The target was the transcription antitermination protein NusB from Corynebacterium.

Target sequence: MKSQETRSSWKRRGSRYKARRRAVDILFEAEMRDIDPVAIVEDRVVLSRLNGTDVNQVPSYTKEIVSGAAMELDRLDELIAAHLAEDWSLERIMTVDRAILRVSVWELIFNPDVPLATAIIEGVELASEYSTDVSPAYVHALLDSIAKNIDEYRAGSVTPVENSEAEAAGYPVEESIEEDSQ

Starting minibinder sequence: MKKSYKEAKKWGEKANKYLRFMFKPEYTEEEEEKLNILNDIKHLVYIMKYVLSTISEEDFEEIAKEYLKDFESLKEEYEKIEKKIEKKEEEEEE

Here is the predicted structure of the unmutated complex.
């Protein structure tokens, strides 16, 4: 029972990461097709059972994320929008980044069994795999900003208690940074 | 259907290459929209390839039709934004 030291680090890109990734795909698809993501999950469960193949099987954690995000969607979007840079809106960011943020913020708020650092790192990894070169830094800053208010958000607040200047989490970021860019 | 799917995969590869090698300090609104559309194409094609590779041939055409409809919509948006960028560049040259 007691081979404990390396197993959790080996699973960083394992079944939990893949479950998050599958949830991002479902939320992305739902938005592109303008349908309920729960309906996509239900279709895939039925399809998996009819075909008898594990390849189409929706992981239980994926179902949990998708159902939870769909139920709390307005709240997730409010929190994300509150932590975007002042001139940004949720509609302006990339569709896949919006899906990544919805998954990651849901996990931060509604799954306290996952350490905050893990949820943030996994969201950053999803952005690295799926999005542009600037997205991982942006996703990291936004999730970190939300995590600073985590106790209040888990208690049910949707109003940022400590909305640090989202300028550092802005999307895009370079022009608002005081670098010698001339 | 197979021809449309082959085209979508080709577009996915092109989008992925473009996004990987895009190096600019800032983007115009039109360029930003173009990047968003390309990333949507890339990700839609990725999902399509995954889903279609795991289903039976009986279900292939029905499921593929919905993804390819979405792909065609994105391709049209891309073509519109490309024309808008090209027109803007011509105006700047006088």

Every structure and effect described here was predicted by computer, and none was measured.

## Candidate 1

When Asp40Asn was applied to the binder's second helix, predicted binding strengthened. Asp40 had hydrogen-bonded to target Thr95; asparagine kept that bond and also settled against target Phe28 and Met32. A neutral amide probably suited these nonpolar neighbours better than a charged carboxylate. This candidate became the incumbent, the design on which further mutations were made.

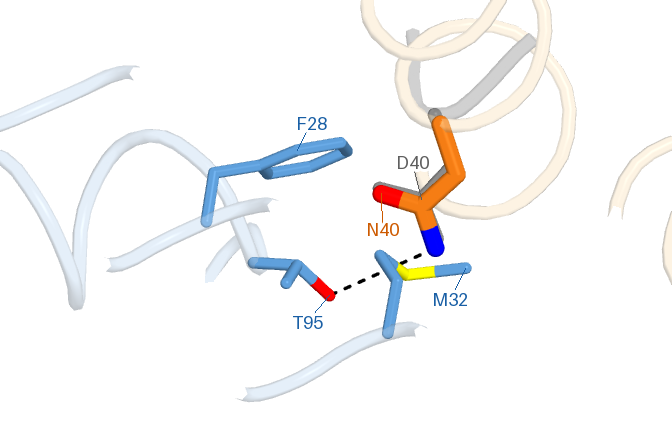
Asp40Asn, with the old side chain gray, the new one orange, and target Phe28, Met32 and Thr95 blue. Dashes in these pictures mark polar contacts in a single prediction; the discussion ignores those that don't recur across predictions.

## Candidate 2

The Asn36Trp, Asn39Leu, Asp70Asn mutant was expected to bind far less avidly than the incumbent. It could not be placed reliably on the target. In helix 2, Asn36 and Asn39 had hydrogen-bonded to target Thr95 and the Tyr130 backbone, respectively, while Asp70 in helix 3 had paired with target Arg33. Replacing both amides with hydrophobic groups plausibly left polar partners unsatisfied.

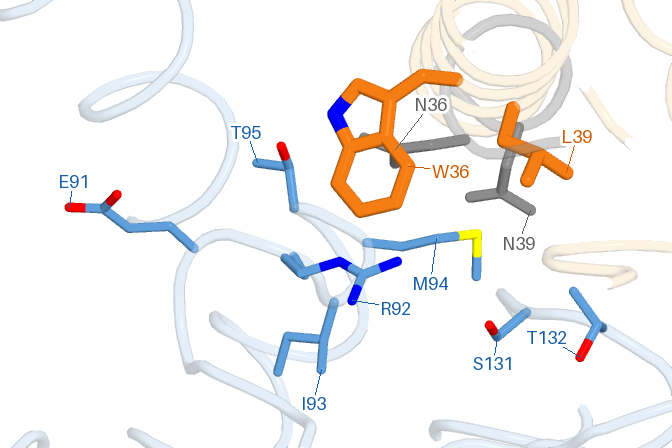
Asn36Trp and Asn39Leu near target Arg92, Met94 and Thr95.

## Candidate 3

The Glu29Leu change in helix 2 seemed to hurt predicted binding badly. No dependable binding arrangement emerged. The binder's Glu29 had made no consistent contact with the target, so the contacts did not explain this loss.

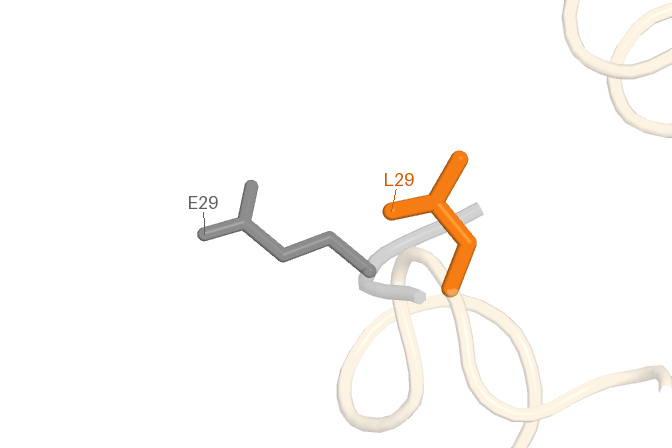
Glu29Leu laid onto the earlier pose, with no target residue near enough to draw.

## Candidate 4

Relative to the incumbent, Asn40Glu, Tyr50Val and Tyr67Gln made the modelled interaction much weaker. The binder's placement became uncertain. Glutamate restored a charge beside target Phe28 and Met32. Tyr50 in helix 2 had reached target Arg22 and Asn56, and Tyr67 in helix 3 had hydrogen-bonded to target Glu29 and Arg44. Any of the three mutations could have been costly.

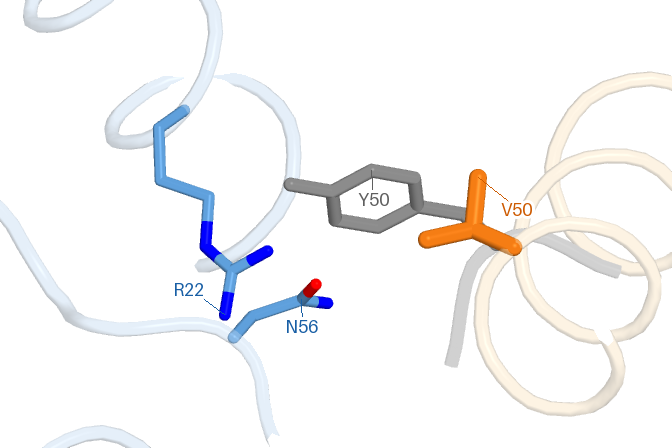
Tyr50Val laid onto the earlier pose, near target Arg22 and Asn56.

## Candidate 5

Judged against the incumbent, His43Gln, Tyr46Glu and Val51Ile, all in helix 2, conferred greatly diminished predicted binding. Gln43 still nestled among target Phe28, Val96 and Tyr130, but lacked histidine's hydrogen bond to target Asp25. Glu46 gave up tyrosine's contact with Tyr130, while position 51 remained peripheral. The lost bond and aromatic contact were the likeliest causes.

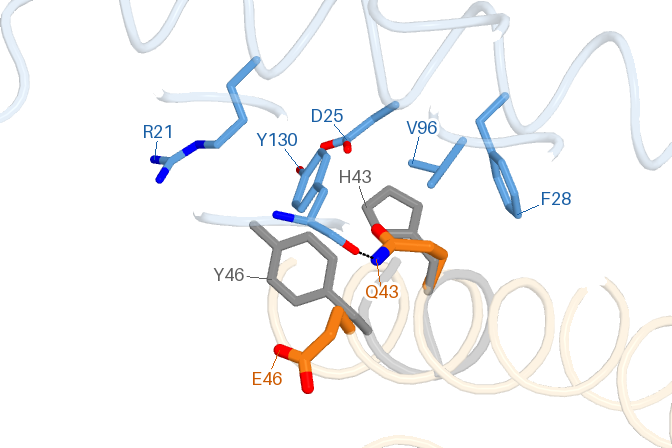
His43Gln and Tyr46Glu with target Asp25, Phe28, Val96 and Tyr130.

## Candidate 6

When Tyr46Ala, Thr54Ser and Asp59Asn were applied, computed binding weakened. Ala46 no longer reached target Tyr130. Ser54, ending helix 2, stayed against target Val55 and hydrogen-bonded to target Asn56, while position 59 in helix 3 remained marginal. Removing the Tyr46 ring had now accompanied two declines, suggesting that it contributed.

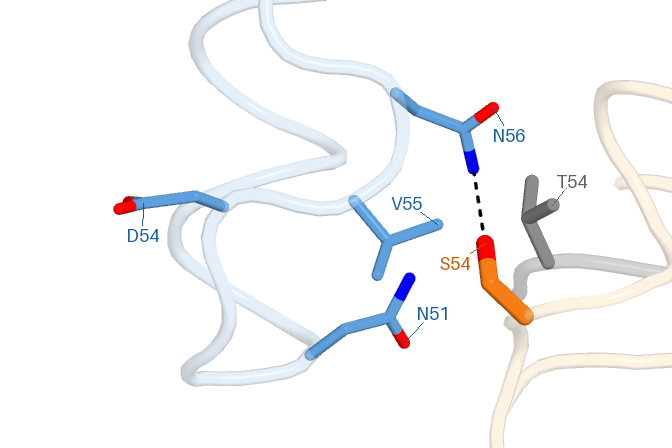
Thr54Ser beside target Asn51, Val55 and Asn56.

## Candidate 7

The Leu35Ile, Asn39Asp, Asp70Ile mutant was predicted to bind less avidly than the incumbent. Ile35 in helix 2 gained contact with target Met94, and Ile70 exchanged the salt bridge for packing against target Met32 and Arg33. Asp39 lost the hydrogen bond to the target's Tyr130 backbone. Aspartate lacks asparagine's donor group, which may have explained the decline.

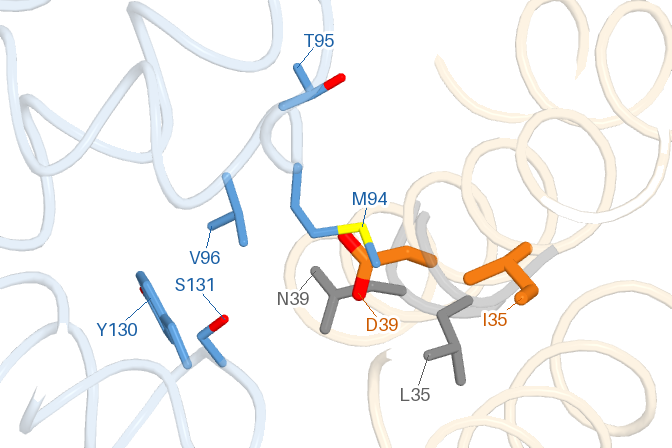
Asn39Asp and Leu35Ile near target Met94, Val96 and Tyr130.

## Candidate 8

The combined Tyr50Glu, Thr54Glu and Ile55Val change seemed to do little to predicted binding. Glu50 abandoned tyrosine's contacts with target Arg22 and Asn56. Glu54, however, hydrogen-bonded to Asn56 and, through backbone, to target Asn51, while the binder's Val55, in the following loop, met target Leu47. Gains may have offset losses, and the incumbent stayed.

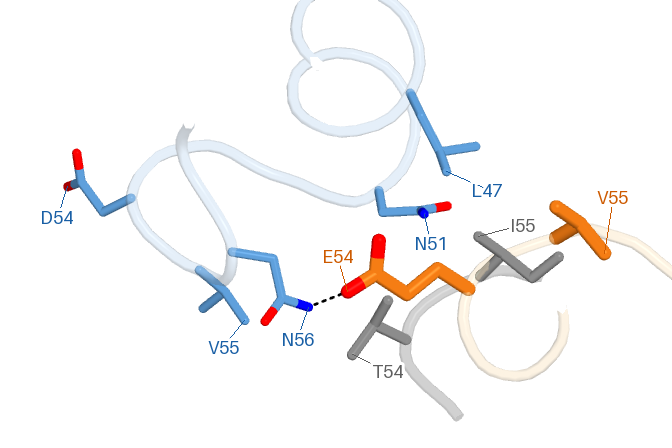
Thr54Glu and Ile55Val with target Leu47, Asn51 and Asn56.

## Candidate 9

Relative to the incumbent, Thr54Glu alone made the predicted interaction weaker. Threonine had touched target Val55 and Asn56; glutamate kept only Val55. The binder shifted, separating its Asn40 from target Met32 and breaking its Lys42 hydrogen bond to the target's Tyr130 backbone. What glutamate did here apparently depended on the accompanying mutations.

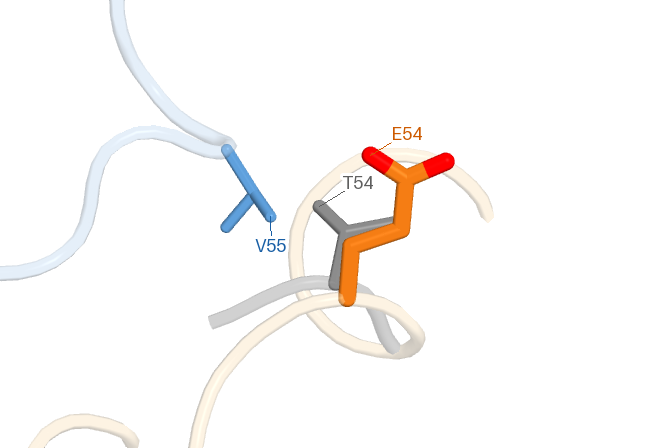
Thr54Glu near target Val55, with the old binder laid onto the new pose.

## Candidate 10

Judged against the incumbent, Glu26Lys, His43Leu and Ser56Tyr conferred much poorer predicted binding. The model offered no trustworthy placement. Loop positions 26 and 56 had contributed little or no contact. Suspicion therefore fell on Leu43, which could not reproduce histidine's hydrogen bond to target Asp25.

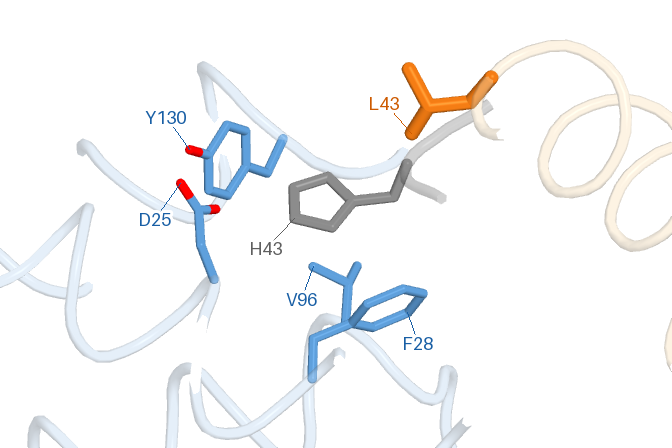
His43Leu laid onto the earlier pose, among target Asp25, Phe28, Val96 and Tyr130.

## Candidate 11

When Asn39Met, Ile47Leu and Ile55Val were applied, modelled binding weakened sharply. Met39 moved from target Met94 to Val96 and Ser131, and both binder positions 39 and 42 lost their bonds to the target's Tyr130 backbone. In helix 2, Ile47 had covered target Asp25, Phe28 and Glu29; leucine retained only Asp25. Val55 merely grazed the target. Polar anchoring and shape fit probably both suffered.

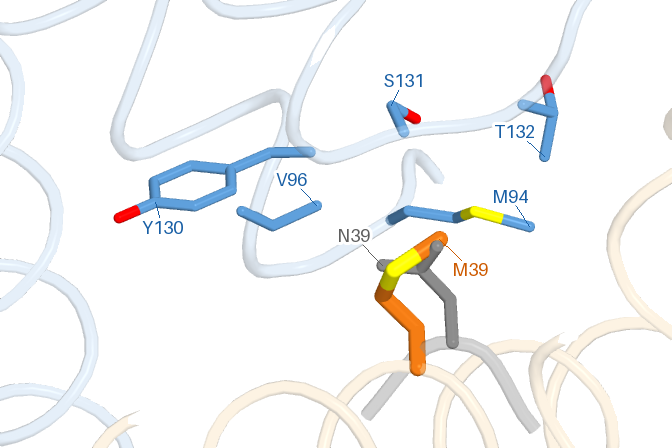
Asn39Met with target Met94, Val96, Tyr130 and Ser131.

## Candidate 12

The Asn40Gln, His43Asn, Ile55Leu mutant was expected to bind far less avidly than the incumbent. Its position on the target was unresolved. Glutamine lengthened the amide that had bonded to target Thr95, and asparagine removed the ring that had lain between target Phe28 and Tyr130. These central sites perhaps needed precise geometry as well as polarity.

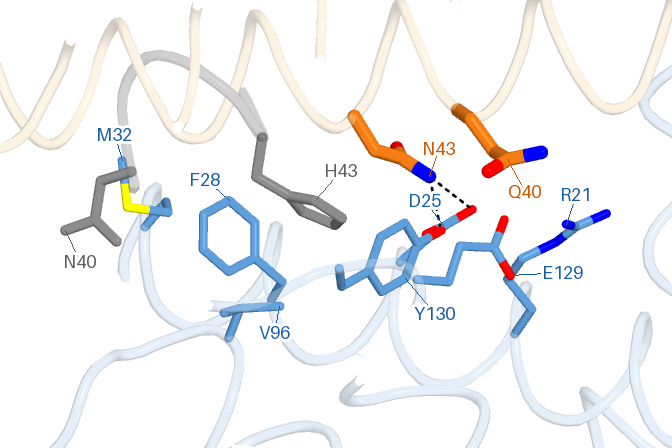
His43Asn and Asn40Gln near target Asp25, Phe28, Met32 and Tyr130.

## Candidate 13

The Arg20Asn, Glu32Trp and Ile47Tyr change seemed to hurt predicted binding severely. Position 20 in helix 1 remained marginal. Trp32 in helix 2 traded a salt bridge with target Arg92 for a backbone hydrogen bond and packing against target Trp88 and Met94. Tyr47 hydrogen-bonded to target Arg44 but left Phe28 and Glu29. The larger rings may have driven the accompanying shift, which cost binder Asn40 its Met32 contact and Lys42 its backbone bond.

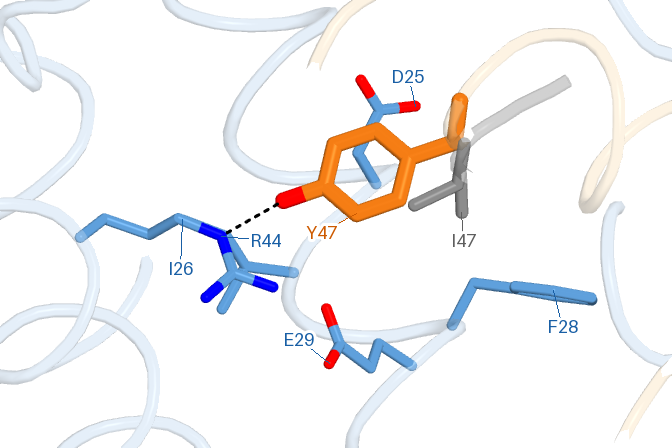
Ile47Tyr with target Asp25, Phe28, Glu29 and Arg44.

## Candidate 14

Relative to the incumbent, Asn39Asp, Tyr46Trp and Ser56Ala made the computed interaction much weaker. No convincing pose was found. Asp39 again removed a donor facing the target's Tyr130 backbone, and Trp46 enlarged the ring that had rested on that same tyrosine. Disturbing both contacts probably mattered more than trimming the peripheral Ser56.

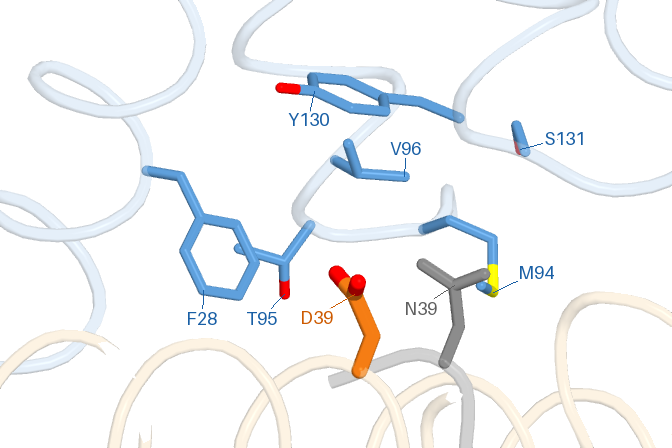
Asn39Asp near target Met94, Val96 and Tyr130.

## Candidate 15

Judged against the incumbent, Glu26Tyr, His43Lys and Tyr50Ala conferred greatly reduced predicted binding. The binding geometry was left in doubt. Lysine could in principle pair with target Asp25, but lacked histidine's flat ring, and alanine removed the side chain that had reached target Arg22 and Asn56. Every His43 replacement had fared badly, although always alongside other mutations.

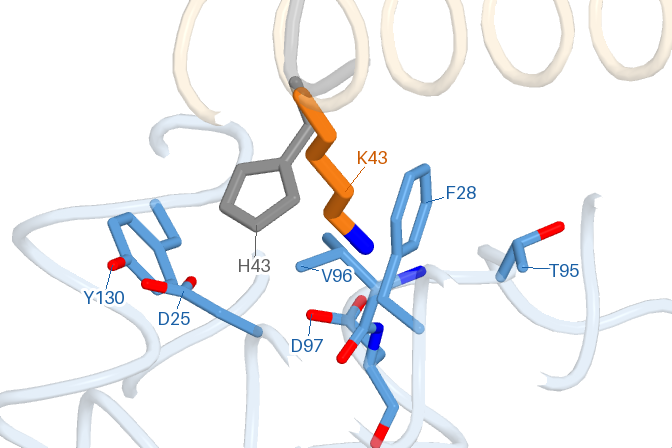
His43Lys laid onto the earlier pose, near target Asp25, Phe28 and Tyr130.

## Candidate 16

When Pro25Glu, Glu26Lys and Asp70Ile were applied, predicted binding strengthened. The two loop positions made no lasting target contact before or after. Ile70 replaced the salt bridge to target Arg33 with packing against Met32 and Arg33, plausibly covering nonpolar surface. It had done the same in the weaker candidate 7, where Asn39 was also replaced, and the loop could have helped indirectly, so credit remained uncertain. This candidate became the incumbent.

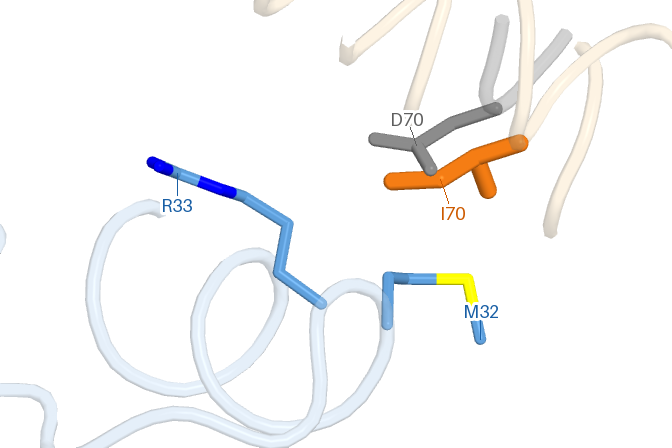
Asp70Ile beside target Met32 and Arg33.

## Candidate 17

The Phe23His, Thr54Glu, Ile63Arg mutant was predicted to bind more avidly than the incumbent. In the loop after helix 1, Phe23 had only brushed target Val134, whereas histidine hydrogen-bonded to target Asp133. In helix 3, Ile63 had lacked a stable contact; arginine formed a salt bridge with target Asp43 and lay against Leu47, despite the nearby positive Arg44. Glu54 left target Val55 and hydrogen-bonded to Asn56.

Because Thr54Glu alone had been unfavorable, the new partners for the two target aspartates were the more plausible source of the gain. All three mutations passed into the new incumbent.

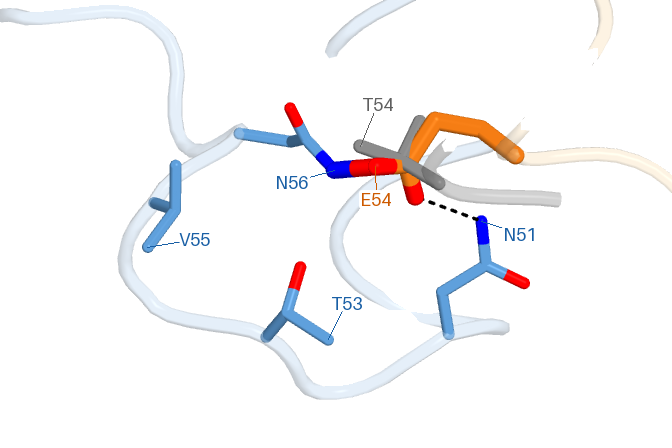
Thr54Glu with target Asn51, Val55 and Asn56.

## Candidate 18

The Ile47Leu change seemed to hurt predicted binding. Isoleucine had rested on target Phe28 and Glu29; leucine touched Asp25 and Phe28 instead. The binder shifted, its Tyr46 meeting target Tyr130 while its Tyr50 lost a hydrogen bond to target Asn56. Since these side chains are isomers, branching probably made the difference. The incumbent stayed.

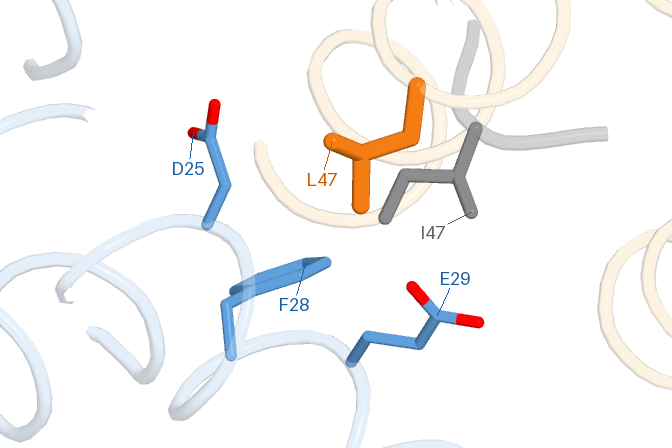
Ile47Leu with target Asp25, Phe28 and Glu29.

## The resulting design

Candidate 17 was the best overall, with a confidently modelled interface and far better predicted binding than the start. It carried Phe23His, Pro25Glu, Glu26Lys, Asp40Asn, Thr54Glu, Ile63Arg and Asp70Ile.

Final sequence: MKKSYKEAKKWGEKANKYLRFMHKEKYTEEEEEKLNILNNIKHLVYIMKYVLSEISEEDFEERAKEYLKIFESLKEEYEKIEKKIEKKEEEEEE

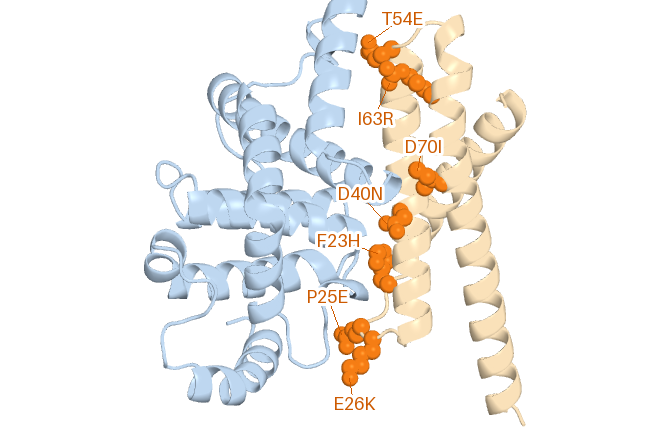
The final complex, with the target pale blue, the binder pale orange and the mutated side chains as orange spheres.

## What the target wanted

The predictions favored a closely fitted helix 2. Single mutations supported neutral Asn40 beside target Phe28, Met32 and Thr95, and β-branched Ile47 against target Phe28 and Glu29. They also supported keeping the binder's Glu29, which in the final model joined Glu32 in pairing with target Arg92. Combined mutations suggested keeping a histidine at 43 for target Asp25, Phe28 and Tyr130, small amides at 36 and 39 for target Thr95 and the Tyr130 backbone, and tyrosine at 46, although its contact was absent from the final model.

Around this core, the predictions favored polar partners for the target's aspartates, with His23 facing Asp133 and Arg63 facing Asp43, and hydrophobic Ile70 over target Met32. None of these was tested alone. Binder Tyr67 supplied hydrogen bonds to target Glu29 and Arg44, while the binder's 50–55 region appeared more adaptable, depending on context.

The modelled results argued against acidic residues at 39 or 40, hydrophobic replacements for the bonding asparagines, replacing His43, and leucine or a bulky ring at 47.